Designing a nanobody against SoxS

The target is the regulatory protein SoxS from Alphaproteobacteria.

Target sequence: MMSRFTATLFLLLAFAGSAKAAELIMYEQAGCAWCKRFNAEIAPAWPKTEQGKRAPLRRVDIHEPVPEDLANIAIERFTPTFVLVEEGKEIARLRGYPGDEFFWHLIDDMLAKLDQ

Starting nanobody, numbered sequentially along the chain: QLQLVESGGGLVQAGGSMRLSCAASGFISDMVVGWHRQAPGKQRELVAKINGGSTYYDDSVKGRFTISRDNTKNTVYLQMNSLKVEDTAVYYCAAFSQDPDDPGVYWGQGTQVTVSS

Co-folded model of the target and the binder:
Amino acid sequence: MMSRFTATLFLLLAFAGSAKAAELIMYEQAGCAWCKRFNAEIAPAWPKTEQGKRAPLRRVDIHEPVPEDLANIAIERFTPTFVLVEEGKEIARLRGYPGDEFFWHLIDDMLAKLDQ
Amino acid sequence: QLQLVESGGGLVQAGGSMRLSCAASGFISDMVVGWHRQAPGKQRELVAKINGGSTYYDDSVKGRFTISRDNTKNTVYLQMNSLKVEDTAVYYCAAFSQDPDDPGVYWGQGTQVTVSS
Repeated sequence: MMSRFTATLFLLLAFAGSAKAAELIMYEQAGCAWCKRFNAEIAPAWPKTEQGKRAPLRRVDIHEPVPEDLANIAIERFTPTFVLVEEGKEIARLRGYPGDEFFWHLIDDMLAKLDQ
Repeated sequence: QLQLVESGGGLVQAGGSMRLSCAASGFISDMVVGWHRQAPGKQRELVAKINGGSTYYDDSVKGRFTISRDNTKNTVYLQMNSLKVEDTAVYYCAAFSQDPDDPGVYWGQGTQVTVSS
């Protein structure tokens, strides 16, 4: 019985995103209660907001190897820690999750630095 | 544990002025401090925030309210001018610590501001 596997070549067109050069890095770990609160209160809405479109959320587990493109970002052991990165450079940092009421305004302060 | 105590609330006529104080039991000069308010039946909202030399104001209070800090007294103020009935709320002070040894948000008990027409 000859098995024929048809290899379908998917040519993934690299969709050059709009002029978004920033990411919000969330340093996280398993068992982090404040990370769990962020995941419940902010994370579901983040990609739908202007803030989230401007700086998409990227998660980094502090117990895993540091991604090569983040090698110049100071390592943080406190979780959650949010680092706004543009073209591999740290713009601002928010150590801790202050709850949803405060978070949106603090993140706006950080994002405003992208316009400077 | 950091404690925050608001004072200066009370009854005031529309168009009047009032100054709220938020006295901290410890060092707050490197913290983000916000004034929040909650009107009956409404969600609590941030009205003003100070972070280092930077300030923020909600559009509903911009030009009328001024937040300031006196680090020698560990105190943050909210000067409220041209008060409107819509400003009636319980006002809360909050401070956010980014110190990894003592992270978190600390809230005061609140002070009532009532603006009469």

All structures and binding outcomes here are computed predictions, not measurements.

Q: Do the binder substitutions S29G and Y56W together push predicted affinity up or down?

A: Up, and this mutant becomes the working design. Position 56, in CDR2, rests against target H105 before and after, and tryptophan probably offers the histidine a broader ring surface. Position 29, in CDR1, makes no lasting contact either way. The gain comes although binder H36 loses its hydrogen bond to target E101.

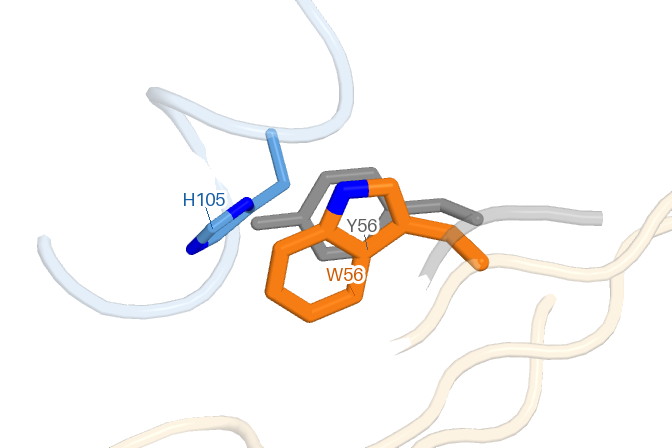
Y56W beside target H105, with the old side chain gray, the new one orange and the target blue. Here and below, any dashes link polar atoms that lie close in one sampled model; some don't hold up in repeat predictions, and the text doesn't count them.

Q: Is modelled binding preserved, improved or reduced following W56Y?

A: Reduced, so W56 stays. Tyrosine still lies against target H105. Because binder G29 is unchanged, this reversal isolates position 56 and supports the idea that the larger ring suits the histidine better.

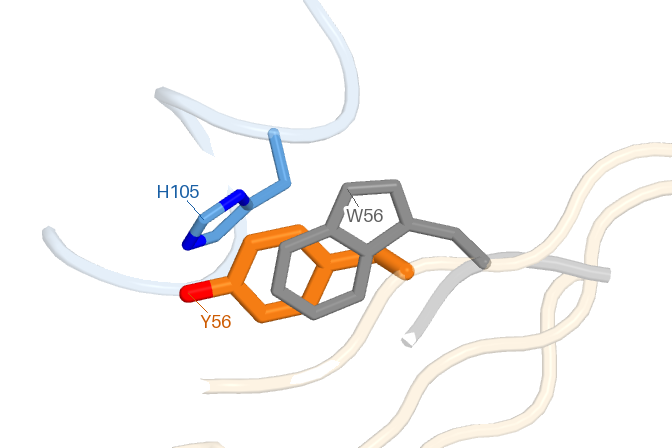
W56Y next to target H105.

Q: Will K49Y, in CDR2, let the binder engage the target more strongly?

A: No, less strongly in the prediction. Lysine touches target F102 and H105 and forms a salt bridge with D109. Tyrosine keeps those ring contacts, reaches target L106, and hydrogen bonds to D109 and the H105 backbone, but it carries no charge. Elsewhere, binder L46 gains contact with target E101, while binder R44 loses its salt bridge there and binder F96 leaves target F102. The new contacts apparently cannot replace those lost.

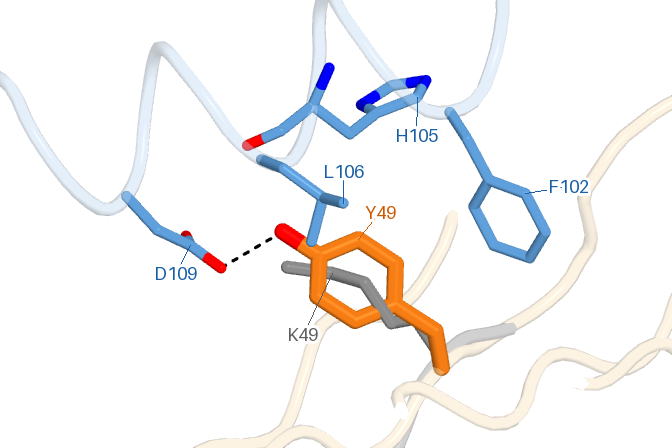
K49Y with target F102, H105, L106 and D109.

Q: Which way does F96E, in CDR3, move the expected affinity?

A: Far down. The phenylalanine nestles among target L94, G96, P98, F102 and L106, whereas the glutamate mutant cannot be placed reliably on the target. Burying a negative charge in this largely nonpolar patch is likely to be costly, as is giving up the ring.

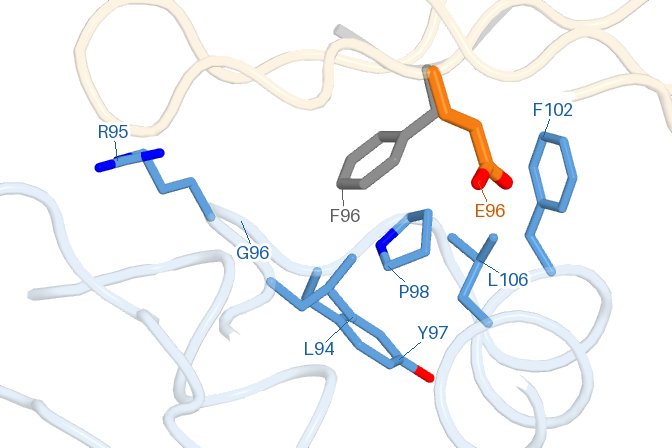
F96E laid onto the working design's pose, near target L94, P98, F102 and L106.

Q: Does V33F, in CDR1, preserve, improve or reduce computed binding?

A: It reduces it. Valine only grazes target F102, and phenylalanine does no more. Backbone hydrogen bonds appear elsewhere, but binder R44 loses its salt bridge with target E101, and binder F96 comes away from target F102. The added bulk may shift the surrounding interface without contributing to it.

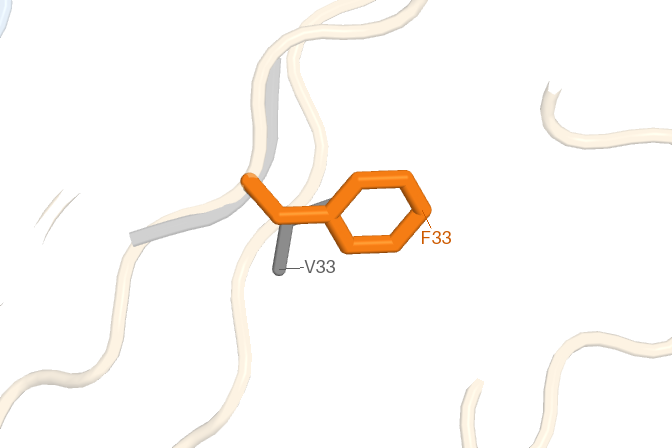
V33F, with no target residue near enough to be drawn.

Q: Is the binder predicted to hold the target more strongly with K49N?

A: No, much less strongly. The working design pairs its lysine with target D109, while this mutant has no dependable bound arrangement. Asparagine is short and neutral. Taken with the tyrosine result, this suggests that the position needs both reach and positive charge.

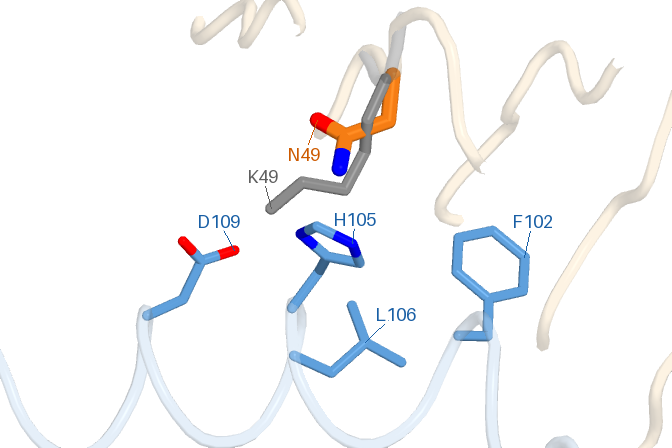
K49N laid onto the working design's pose, with target F102, H105, L106 and D109.

Q: Would you expect G34S in CDR1, together with N51S in CDR2, to send affinity up or down?

A: Sharply down, in the prediction. Binder G34 only brushes target F102, and binder N51 is at the edge of contact with target D109, yet the mutant's placement becomes uncertain. Such faint contacts do not explain the drop, and neither substitution can be singled out.

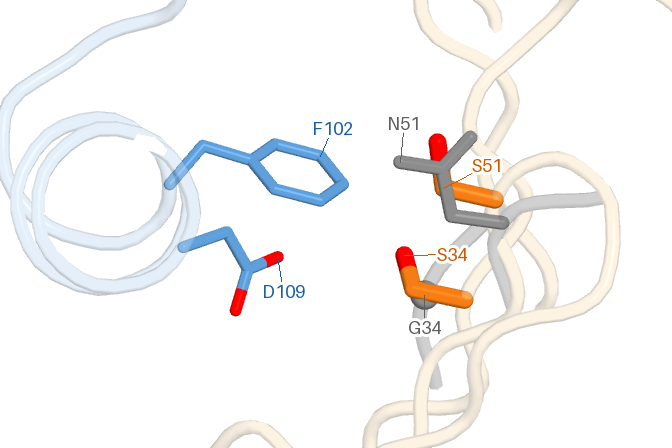
G34S and N51S with target F102 and D109.

Q: Is predicted binding preserved, improved or reduced following W56A and the CDR3 substitution Q98V?

A: Greatly reduced, with no convincing complex. Alanine removes the ring that lies on target H105. Valine replaces a glutamine that rests along target L94 and R95 and hydrogen bonds to the R95 backbone. Either loss could matter, and this mutant does not separate them.

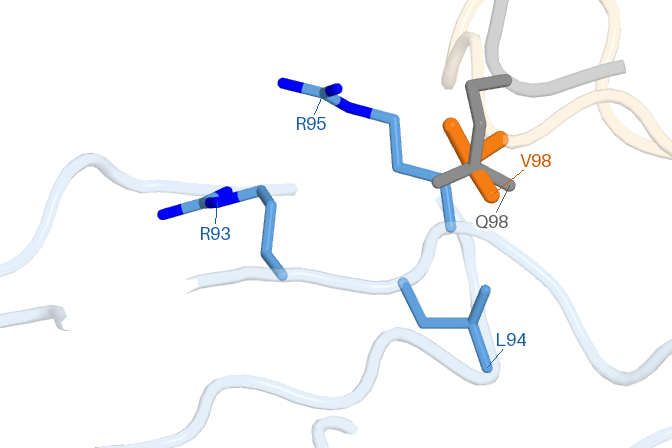
Q98V laid onto the working design's pose, beside target R93, L94 and R95.

Q: Will F96W and Q98E together give stronger modelled engagement?

A: No, far weaker, and the mutant finds no reliable position on the target. Tryptophan may be too large for the site that phenylalanine occupies between target L94, P98 and F102. Glutamate resembles glutamine in shape, but its side chain cannot donate a hydrogen bond to the target R95 backbone. Both explanations are tentative, since the substitutions come together.

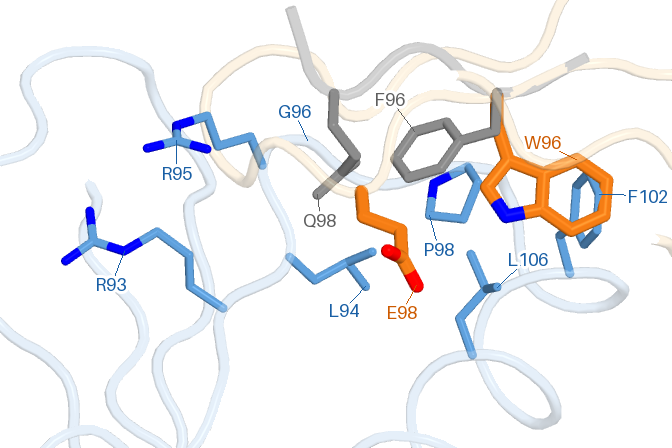
F96W and Q98E laid onto the working design's pose, near target L94, R95, P98 and F102.

Q: Does A94L, in CDR3, raise or lower computed affinity?

A: It lowers it. Leucine sits against target F102, which alanine scarcely reaches, and binder L46 gains contact with target E101. However, binder R44 loses its salt bridge to that glutamate, as it does with K49Y and V33F. A local gain in packing seems to be outweighed by disturbance elsewhere.

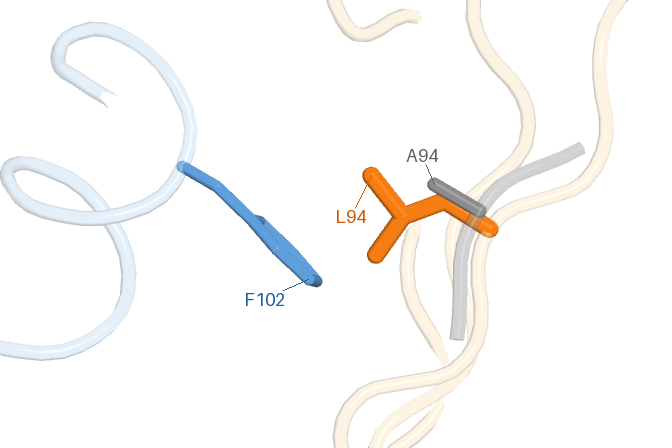
A94L beside target F102.

Q: With G34Y, is expected binding preserved, improved or reduced?

A: Reduced. Glycine lies just within reach of target F102, and with tyrosine the bound arrangement is too uncertain to describe. There may be little room for a side chain here, which would also fit the earlier mutant containing G34S.

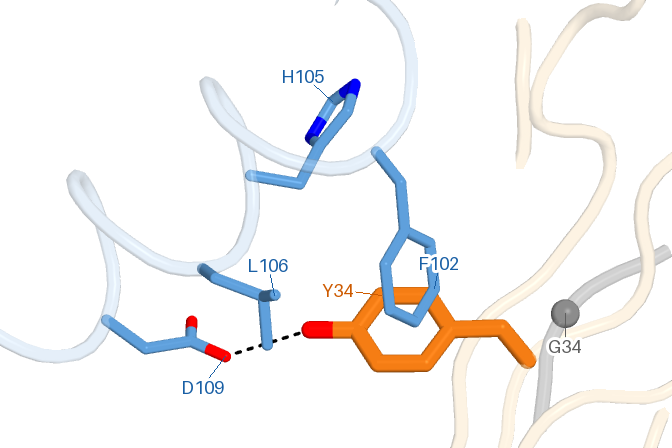
G34Y with target F102, H105, L106 and D109.

Q: Will P103I, in CDR3, let the binder engage the target more strongly?

A: Yes, much more strongly by prediction, and this mutant becomes the working design. Proline touches only target F78, while isoleucine also lies against target R95. Binder H36 regains its hydrogen bond to target E101, and binder A94 settles onto target F102. The branched hydrophobic side chain plausibly covers both the ring and the arginine's nonpolar stem, and removing proline may also let the loop adjust.

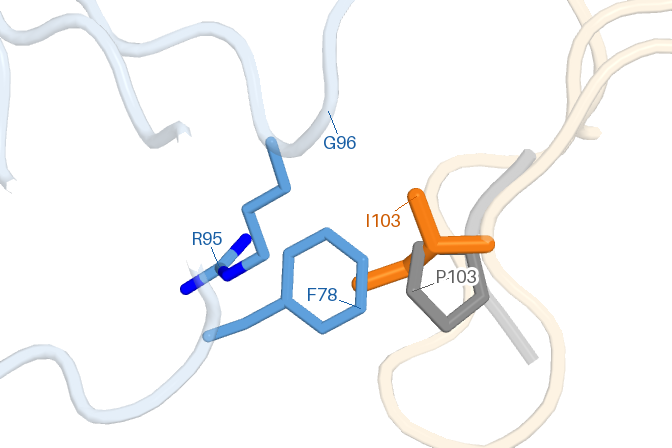
P103I with target F78, R95 and G96.

Q: Does Q98I push modelled affinity up or down?

A: Steeply down. Glutamine contacts target L94 and R95 and hydrogen bonds to the R95 backbone, whereas the isoleucine mutant has no trustworthy placement. Isoleucine, valine and glutamate all lack a side-chain hydrogen bond donor, so a need for glutamine's amide would fit every substitution tried here.

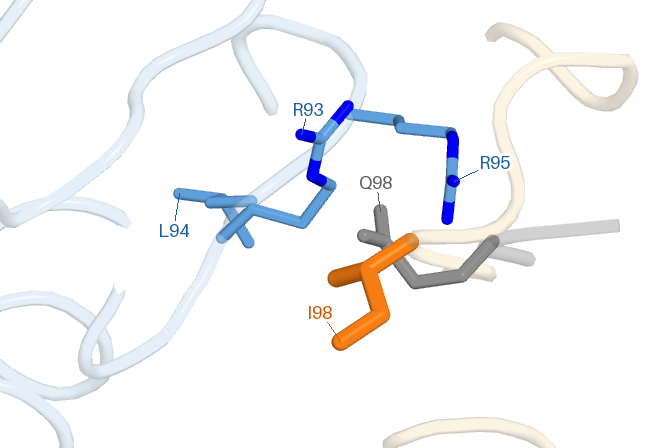
Q98I laid onto the working design's pose, beside target R93, L94 and R95.

Q: Is predicted binding preserved, improved or reduced following V105T, in CDR3?

A: Improved, and T105 joins the working design. Valine leans on target P98 and F102. Threonine, similar in shape, keeps the F102 contact and hydrogen bonds to the backbone of target P98. Its hydroxyl probably satisfies a polar group at the edge of the nonpolar patch. Binder Q98 stops packing against target R95 but keeps its hydrogen bond.

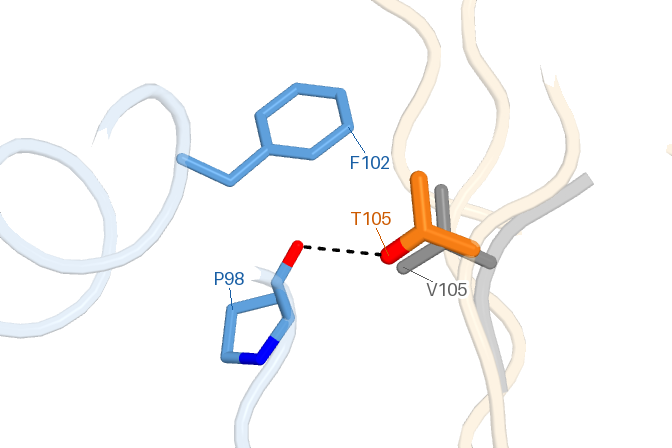
V105T with target P98 and F102.

Q: Will V33L and K49Y together strengthen computed binding?

A: No, they weaken it greatly. Leucine loses valine's marginal contact with target F102. Tyrosine keeps the contact with target H105 and adds F102, but trades the salt bridge to D109 for a hydrogen bond. Binder H36 and R44 also lose some packing. The result agrees with K49Y alone, although the share due to V33L is unknown.

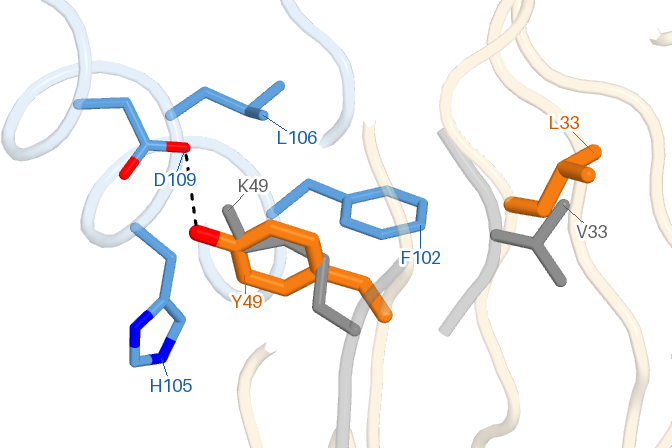
K49Y and V33L with target F102, H105, L106 and D109.

Q: In which direction do F96G and T105V take predicted affinity?

A: A long way down, leaving no well-defined complex. Glycine strips away the ring that spans the target's nonpolar patch, and valine removes the hydroxyl near the target P98 backbone. The valine has already fared worse than threonine, but earlier working designs dock with it, so the missing ring is probably the larger problem.

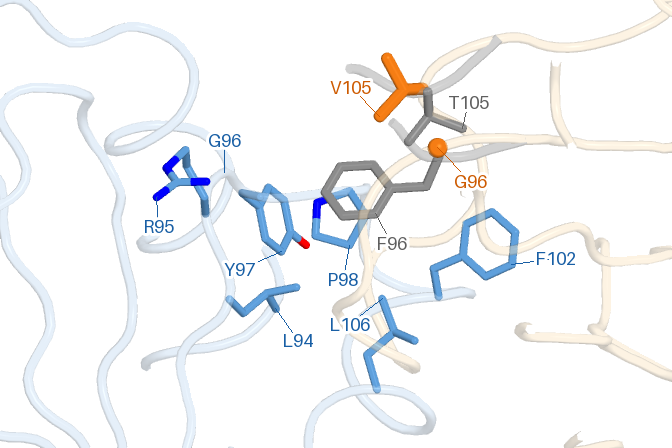
F96G and T105V laid onto the working design's pose, near target L94, P98, F102 and L106.

Q: Do V33N and W56Q preserve, improve or reduce modelled binding?

A: They reduce it greatly. Asparagine, like valine, hardly meets target F102. Glutamine only skims target H105 and D109, where tryptophan lies against the histidine, and binder H36 loses its hydrogen bond to target E101. Loss of the large ring is a plausible cause, but V33N may contribute too.

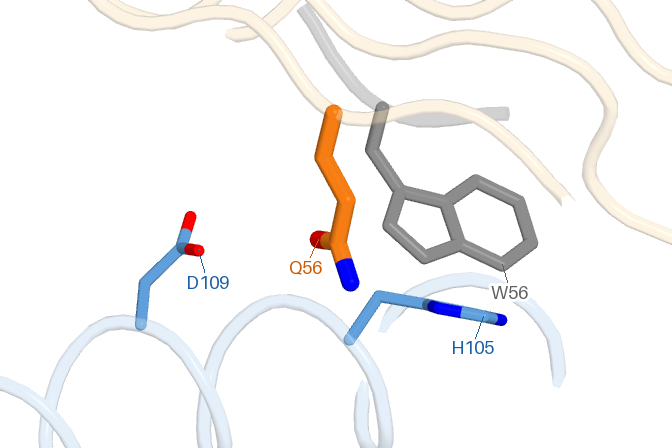
W56Q with target H105 and D109.

The best design carries S29G, Y56W, P103I and V105T. It is predicted to bind far better than the starting nanobody, and its interface is modelled with confidence.

Final sequence: QLQLVESGGGLVQAGGSMRLSCAASGFIGDMVVGWHRQAPGKQRELVAKINGGSTWYDDSVKGRFTISRDNTKNTVYLQMNSLKVEDTAVYYCAAFSQDPDDIGTYWGQGTQVTVSS

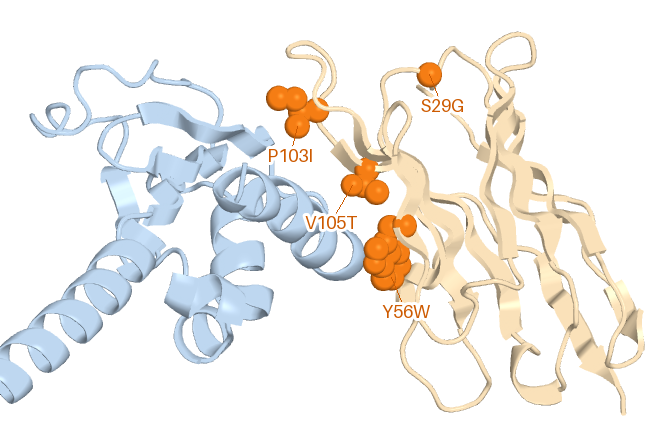
The whole final complex, with the target pale blue, the binder pale orange and the side chains that differ from the start as orange spheres.

The predictions favor a binder that covers the target's nonpolar patch around L94, P98, F102 and L106 with a phenylalanine at binder position 96, supported by binder V32, L46 and a small A94. On either side, they favor a tryptophan at binder position 56 against target H105, and an isoleucine at binder position 103 against target F78 and R95. Binder G29 comes along with no demonstrated role.

Around this packing, the predictions favor specific polar partners. Positively charged binder K49 and R44 pair with target D109 and E101, respectively, and binder H36 also hydrogen bonds to that glutamate. Binder Q98 and T105 supply neutral polar side chains suited to the backbone of target R95 and P98.

The predictions disfavor neutralizing binder K49, replacing binder F96 or Q98, shrinking binder W56, and adding bulk at binder positions 33, 34 or 94. Against this target, added contacts appear to help when the existing salt bridges and aromatic packing stay in place.